# Mutating a minibinder against the MGS-like domain of carbamoyl phosphate synthase

Target sequence: NALPTEGKVFVSVANRDKRAVIMAVKLLADLGFEIVSTGGTADVLRRNGIQSSTVRKVAEGTSAEGEGTITDLIIAGEIDMVFNTPSGGEARGDGYEIRAAAISIGIPCITTVAEFNVAVLAIEAMRSFEWNVTSLQEHAEALLEAAANV

Starting binder: MEALKELLENLDEAKEEVKKEREKGDISESTYKFLSKFLDILKEMKEENGKNKGKYTEKIKKEIEEFKKN

A model of the two together, with the target as the first chain:
Amino acid sequence: NALPTEGKVFVSVANRDKRAVIMAVKLLADLGFEIVSTGGTADVLRRNGIQSSTVRKVAEGTSAEGEGTITDLIIAGEIDMVFNTPSGGEARGDGYEIRAAAISIGIPCITTVAEFNVAVLAIEAMRSFEWNVTSLQEHAEALLEAAANV
Amino acid sequence: MEALKELLENLDEAKEEVKKEREKGDISESTYKFLSKFLDILKEMKEENGKNKGKYTEKIKKEIEEFKKN
């Protein structure tokens, strides 16, 4: 369950979380990650200038043309990190199947906005560290200044 | 922007959420330790108003190096 510094991230979040994750997802995209999402999340990301590919939800099953679901992509090793917050439909099992697949293949599965924000900042720090120490310090300071300005 | 600002205002909450995710098995022990230490460093930096920036940068560098050894 290593935290990736590159690759593909699956993002599918409840409606209440969609606006809150925009900046974190944009940071990932700017770092070069490919974003994979489901329809409603993909729509919000696109409206905010963030490109993502769309994948079939677990409940939609494999298409007639043989296109798999997010679970199929995860098992195939095509996803490096999952960010999925629960919706009112948790009892219906989609989130559980996504989580189970992520655990089985050994990729991190992140389920809250607060945790996703820290993971993205940590990924950014890892990428900045490889370039120079000053960039890492400037990034941390900029984030703290943003918080101080309310 | 606003999500990152919210994180910095709620560092204790973020640390609790990371702990809960580790308890559920959704992230590895090494990832948990790294994120938890990263949050501790951000909290120290925030409490000191960013003074002694080199100290915090070296702490973050050390934790990144430790994480990458796994």

The target was the MGS-like domain of the carbamoyl phosphate synthase large chain from Renibacterium salmoninarum. The 70-residue binder laid its three helices across a largely hydrophobic helical surface, including target V118, L121, M126 and F129. The end of binder helix 1 and the following loop met the target loop around C109 to T112.

Nothing was measured: all structures and effects on binding were computed. Each round mutated the best design so far, called the template.

## Round 1: L7Y, V18K, F38L, I64Y

Predicted affinity fell sharply with L7Y, V18K, F38L and I64Y. The original side chains, spread over all three binder helices, had covered the target from E115 to F129. The variant could not be placed reliably, leaving the cause unresolved.

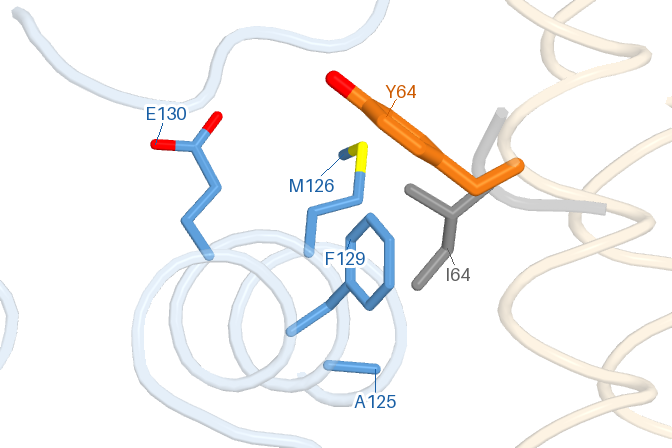
I64Y overlaid on the template's pose, with the old side chain gray, the new one orange and target A125, M126, F129 and E130 blue. These views use one predicted model apiece and draw its polar contacts as dashes; some don't hold up in repeat predictions, and the text doesn't count them.

## Round 2: E17D, F67Y

E17D and F67Y were predicted to be helpful and entered the template. In helix 1, the shorter D17 left the like-charged target E115 and hydrogen-bonded to target T112. In helix 3, Y67 stayed against target M126 and added a hydrogen bond to the target's L3 backbone. Either bond may have contributed, although binder S28 lost its own to target N1.

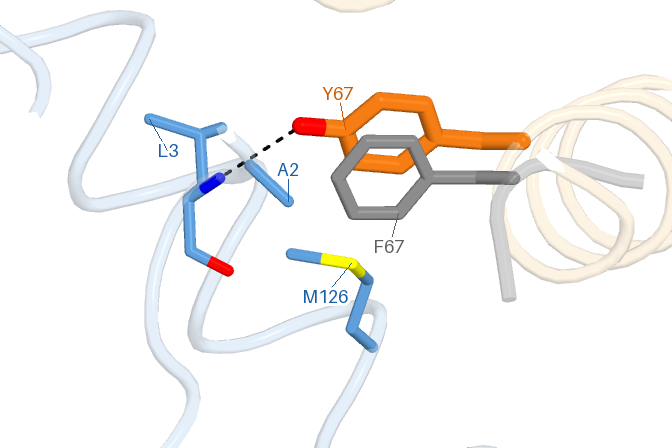
F67Y with target A2, L3 and M126.

## Round 3: E21S, G50Q

Together, E21S and G50Q lowered predicted affinity steeply. Binder E21, in helix 1, had hydrogen-bonded to both the backbone and side chain of target T111; serine bonded to target E115 instead. Binder loop residue Q50 settled against target L144. The two effects could not be separated.

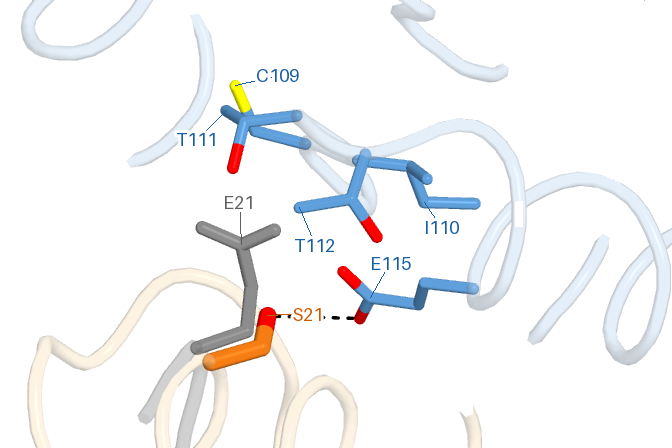
E21S beside target C109 to T112 and E115.

## Round 4: E21Y, T57V

E21Y with T57V was predicted to be very harmful, and no dependable pose emerged. A bulky ring may have fitted poorly where glutamate had bonded to target T111. Binder T57, in helix 3, had rested on target A140.

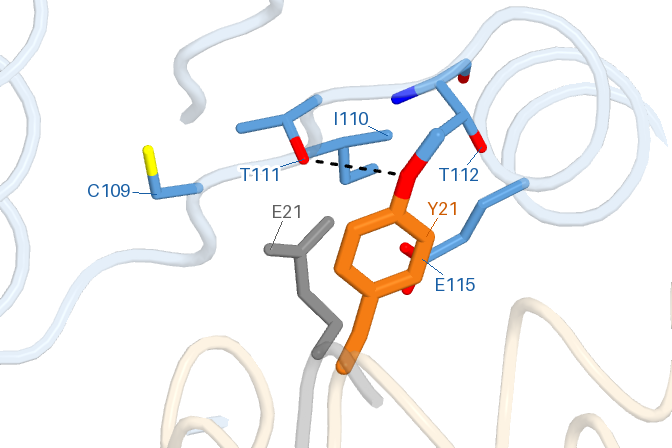
E21Y with target I110, T111 and E115.

## Round 5: T57L, I64V

T57L and I64V were predicted to be harmless but brought no gain, so the template stayed. In helix 3, L57 still touched target A140, while the smaller V64 kept target M126 and F129 and lost A125, a contact that appeared dispensable here.

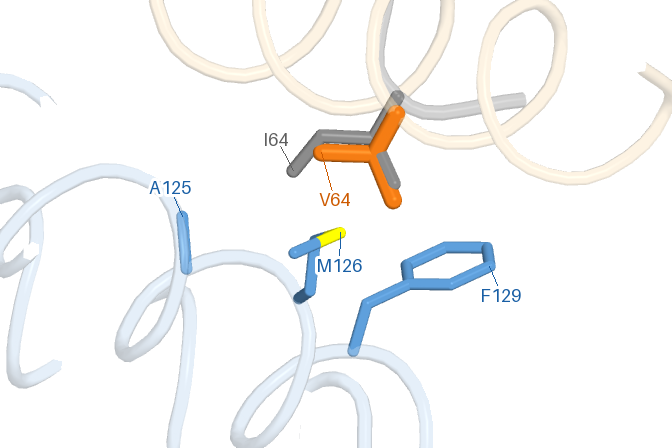
I64V facing target A125, M126 and F129.

## Round 6: L8I, E21H, D26E, T57V

A large fall in predicted affinity followed L8I, E21H, D26E and T57V. Binder H21 bonded to target T111 and E115 but lost the T111 backbone, and loop residue E26 lacked aspartate's salt bridge to target R99. Those losses may have outweighed new packing by I8 on target L143 and A147, and by V57 on target L136 and Q137.

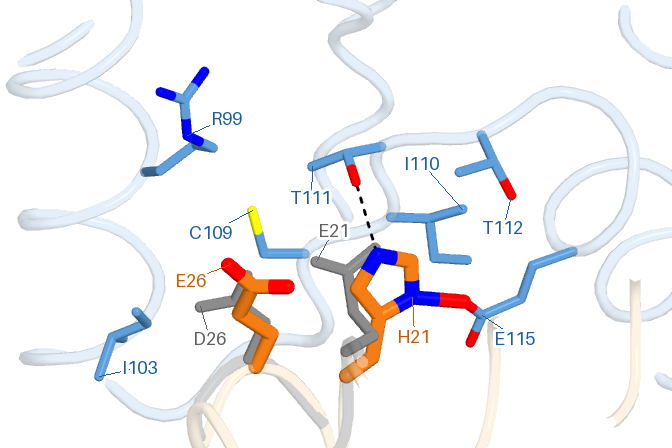
E21H and D26E among target R99, C109, T111 and E115.

## Round 7: A3H, L4M, D26T, F38W

Predicted affinity fell with A3H, L4M, D26T and F38W. Binder H3, M4 and W38 all found hydrophobic partners, including target L27, A142 and L143 respectively. Binder T26 kept the backbone pairing with target C109 but gave up the R99 salt bridge. The contacts did not single out a cause.

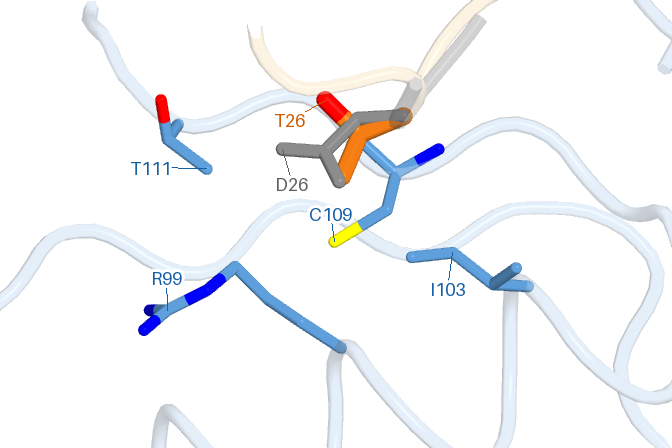
D26T near target R99, I103 and C109.

## Round 8: E21K, D26G, S28G, Y67F

The combination of E21K, D26G, S28G and Y67F was predicted to be severely harmful and gave no trustworthy pose. It reversed the charge facing target T111 and removed the binder's tyrosine hydroxyl near target L3. The glycines may also have loosened the binder loop.

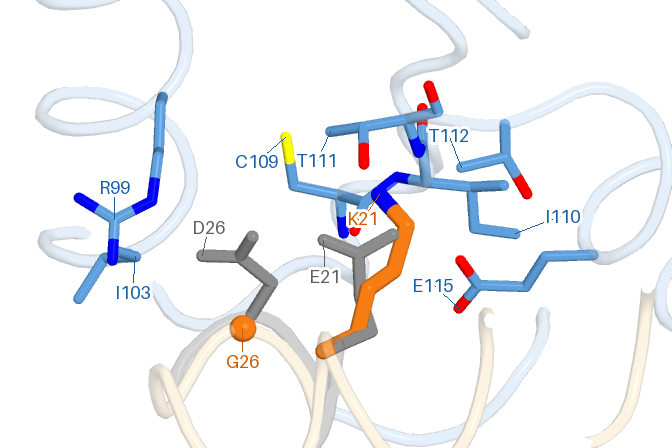
E21K and D26G overlaid on the template's pose, with target R99, C109, T111 and E115.

## Round 9: L4I, D26E, K61L, I64L

L4I, D26E, K61L and I64L reduced predicted affinity. Binder E26 preserved the bonds to target R99 and C109, and both new leucines stayed on target F129. Binder I4, however, lost target L121 and L143, while its neighbours lost target M23 and A24, suggesting poorer seating of helix 1.

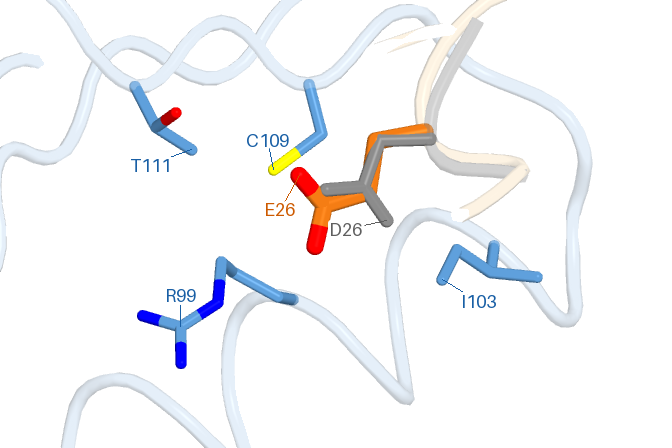
D26E with target R99, I103 and C109.

## Round 10: D17V, E21K, I27F, N49G

With D17V, E21K, I27F and N49G, predicted affinity dropped steeply. Binder V17 lost the hydrogen bond to target T112, and K21 the one to the T111 backbone. Added packing by binder F27 on target L3, P108 and I110 apparently could not compensate. Binder N49 had only grazed the target.

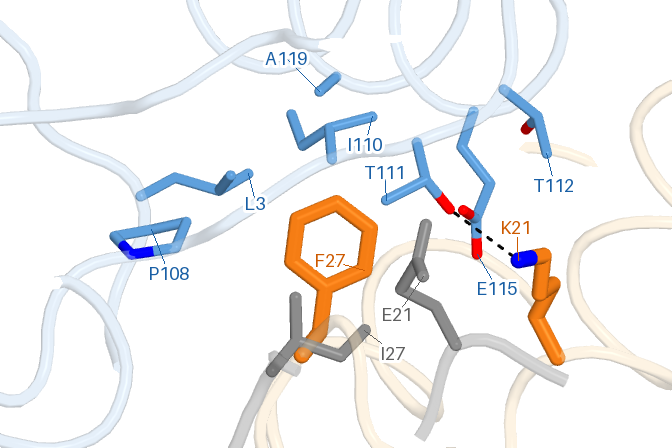
E21K and I27F among target L3, P108, I110, T111 and E115.

## Round 11: G25Y, K53L, K61Y, I64M

G25Y, K53L, K61Y and I64M were predicted to do considerable harm, and the pose was uncertain. In the template, K53 had touched target L144, while K61 and I64 shared target F129. Crowding at F129 or loss of the flexible loop glycine could have been responsible.

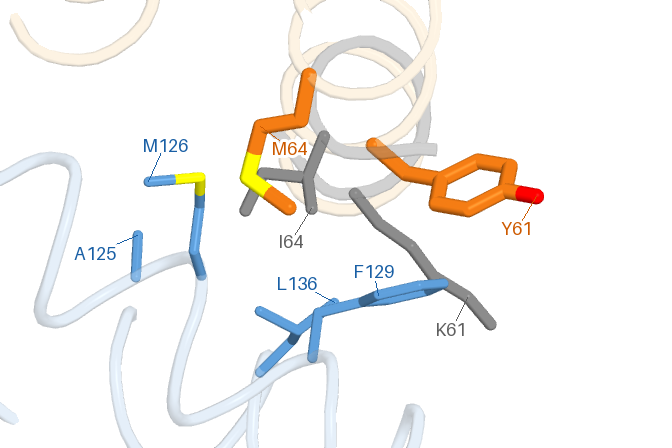
I64M and K61Y with target A125, M126, F129 and L136.

## Round 12: A14F, K24Y

Predicted affinity fell heavily under A14F and K24Y. Binder A14 had sat against target A114, and K24's backbone had bonded to target R99. Both contacts vanished as the binder shifted, with F14 meeting target E115. The ring may have been too large for alanine's space.

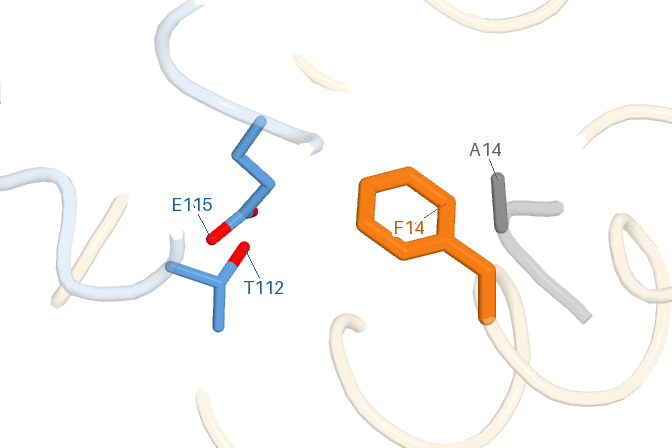
A14F with target T112 and E115, the old binder overlaid on the new pose.

## Round 13: A3L, G50F

Predicted affinity rose with A3L and G50F, and both were carried forward. Where alanine had touched target A24, the binder's new leucine also reached M23, N117, V120 and L121. Binder F50 lay against target A147 and A148. Either or both probably helped by burying more hydrophobic surface.

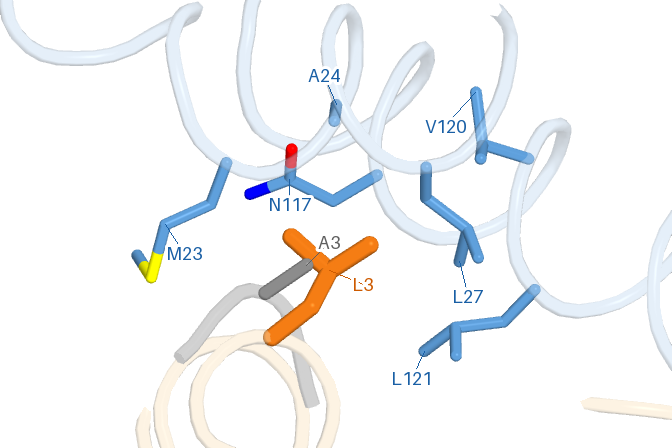
Binder A3L among target M23, A24, N117, V120 and L121.

## Round 14: E21D, D26N, T57V, N70Q

As a set, E21D, D26N, T57V and N70Q were predicted to be helpful and joined the template. Binder D21 retained the backbone and side-chain bonds to target T111. Binder N26 stayed paired with target C109 without the R99 salt bridge, V57 only brushed target Q137, and Q70 made no lasting contact. Binder K24 lost a bond to T111, and the contacts left the gain unexplained.

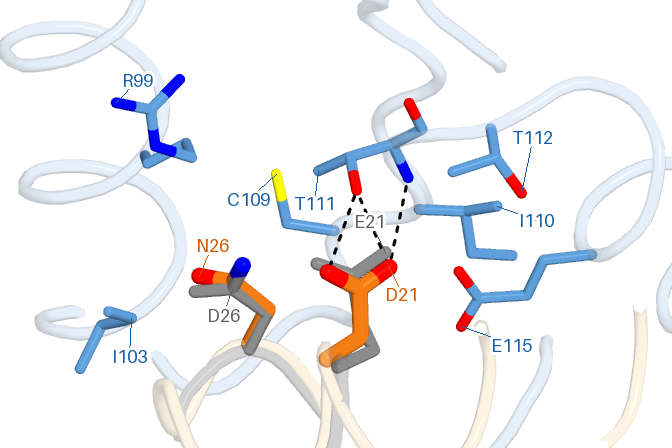
E21D and D26N beside target R99, C109, T111 and E115.

## Round 15: E2R, L3E, N26Q, K53H

E2R, L3E, N26Q and K53H sent predicted affinity sharply down. Binder E3 kept only target M23 from leucine's patch, plausibly because a carboxylate suited that largely nonpolar surface poorly. Elsewhere on the binder, Q26 still paired with target C109, H53 met target Q137, and R2 had no stable partner.

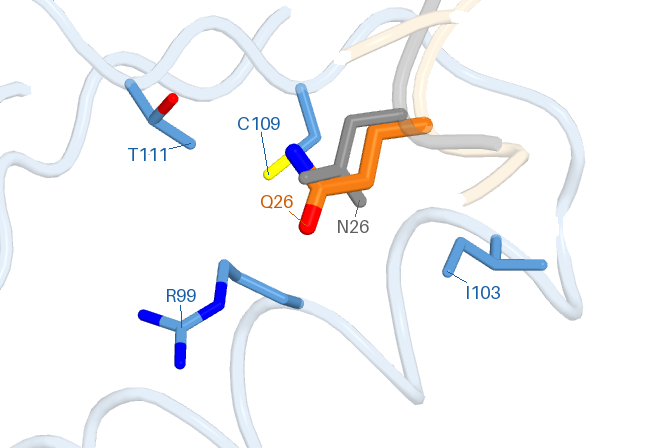
N26Q near target R99, I103 and C109.

## Round 16: L7I, D21S

L7I and D21S left predicted affinity essentially unchanged and were not kept. Binder I7 held target V118 and L121 and added N117, while S21 again traded target T111 for E115. Serine was thus tolerated here, so lost T111 bonds alone may not explain round 3.

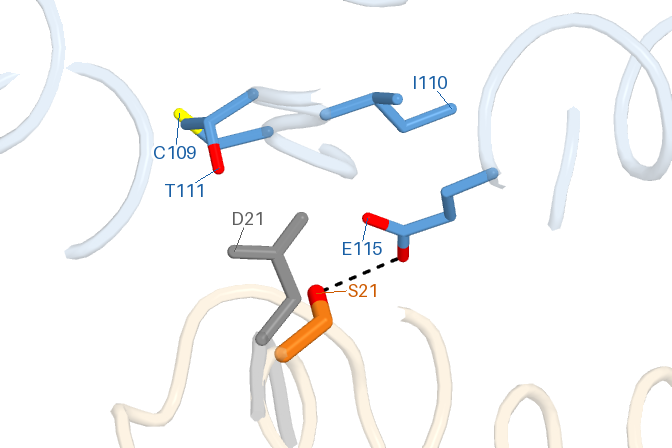
D21S with target I110, T111 and E115.

## Round 17: D21L, K68L

D21L plus K68L was predicted to be highly harmful, with no reliable placement of the binder. Leucine side chains could reproduce neither the hydrogen bonds to target T111 nor helix 3's salt bridge to target E130. Either loss might have mattered.

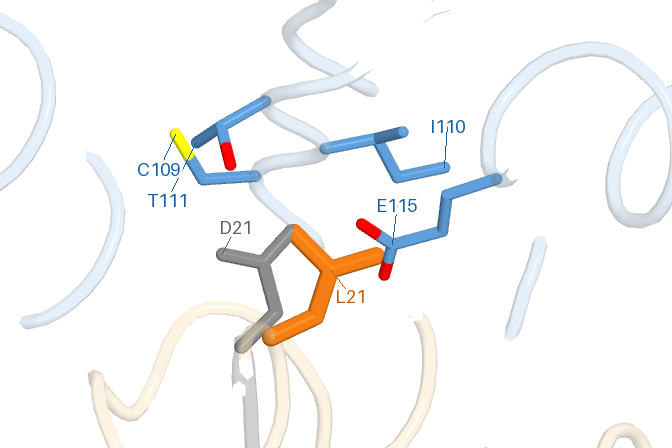
D21L overlaid on the template's pose, beside target I110, T111 and E115.

## Round 18: N26E, L35V

Predicted affinity declined with N26E and L35V. Binder E26 restored the salt bridge to target R99, but the shorter V35 in helix 2 lost its packing against target L3, as did binder Y67. That loss, or the longer side chain at 26, may have outweighed the bridge.

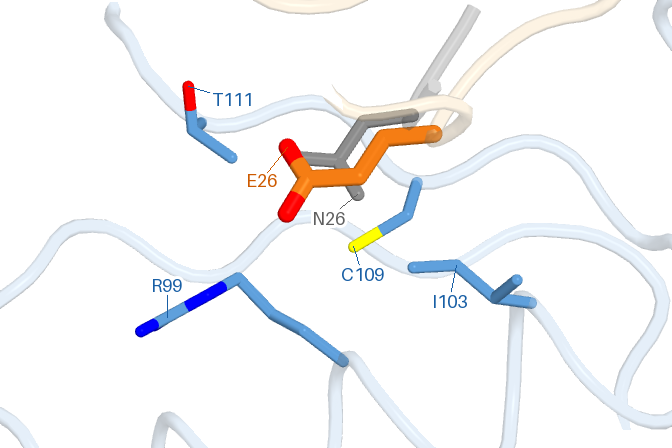
N26E with target R99, I103 and C109.

## The design with A3L, E17D, E21D, D26N, G50F, T57V, F67Y and N70Q

The best design combined rounds 2, 13 and 14. Its interface was modelled confidently, and its predicted affinity was far above that of the start.

Final binder: MELLKELLENLDEAKEDVKKDREKGNISESTYKFLSKFLDILKEMKEENFKNKGKYVEKIKKEIEEYKKQ

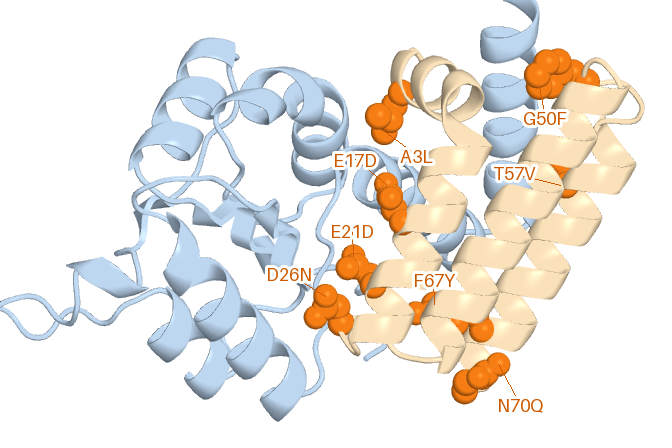
The final complex, with the target pale blue, the binder pale orange and mutated side chains as orange spheres.

## What the predictions favored

The favored binder covered the target's helices with hydrophobic side chains: leucine at 3 near target M23 and V120; L4, L7, L35 and F38 around target V118 and L121; F34 and I64 on target M126; and F50 by target L144 and A147. Binder Y67 combined packing with a bond to the target's L3 backbone, and K68 paired with target E130.

Against the target loop, the predictions favored short polar side chains: D17 for T112, D21 for T111, and N26 beside C109, to which it bonded through its backbone. A salt bridge to target R99 was not required.

The predictions argued against large aromatic, basic or hydrophobic residues at binder position 21, longer side chains at 26, an acid at 3 and bulk at 14. Every mutation was tried alongside others, so each of these preferences remained an inference.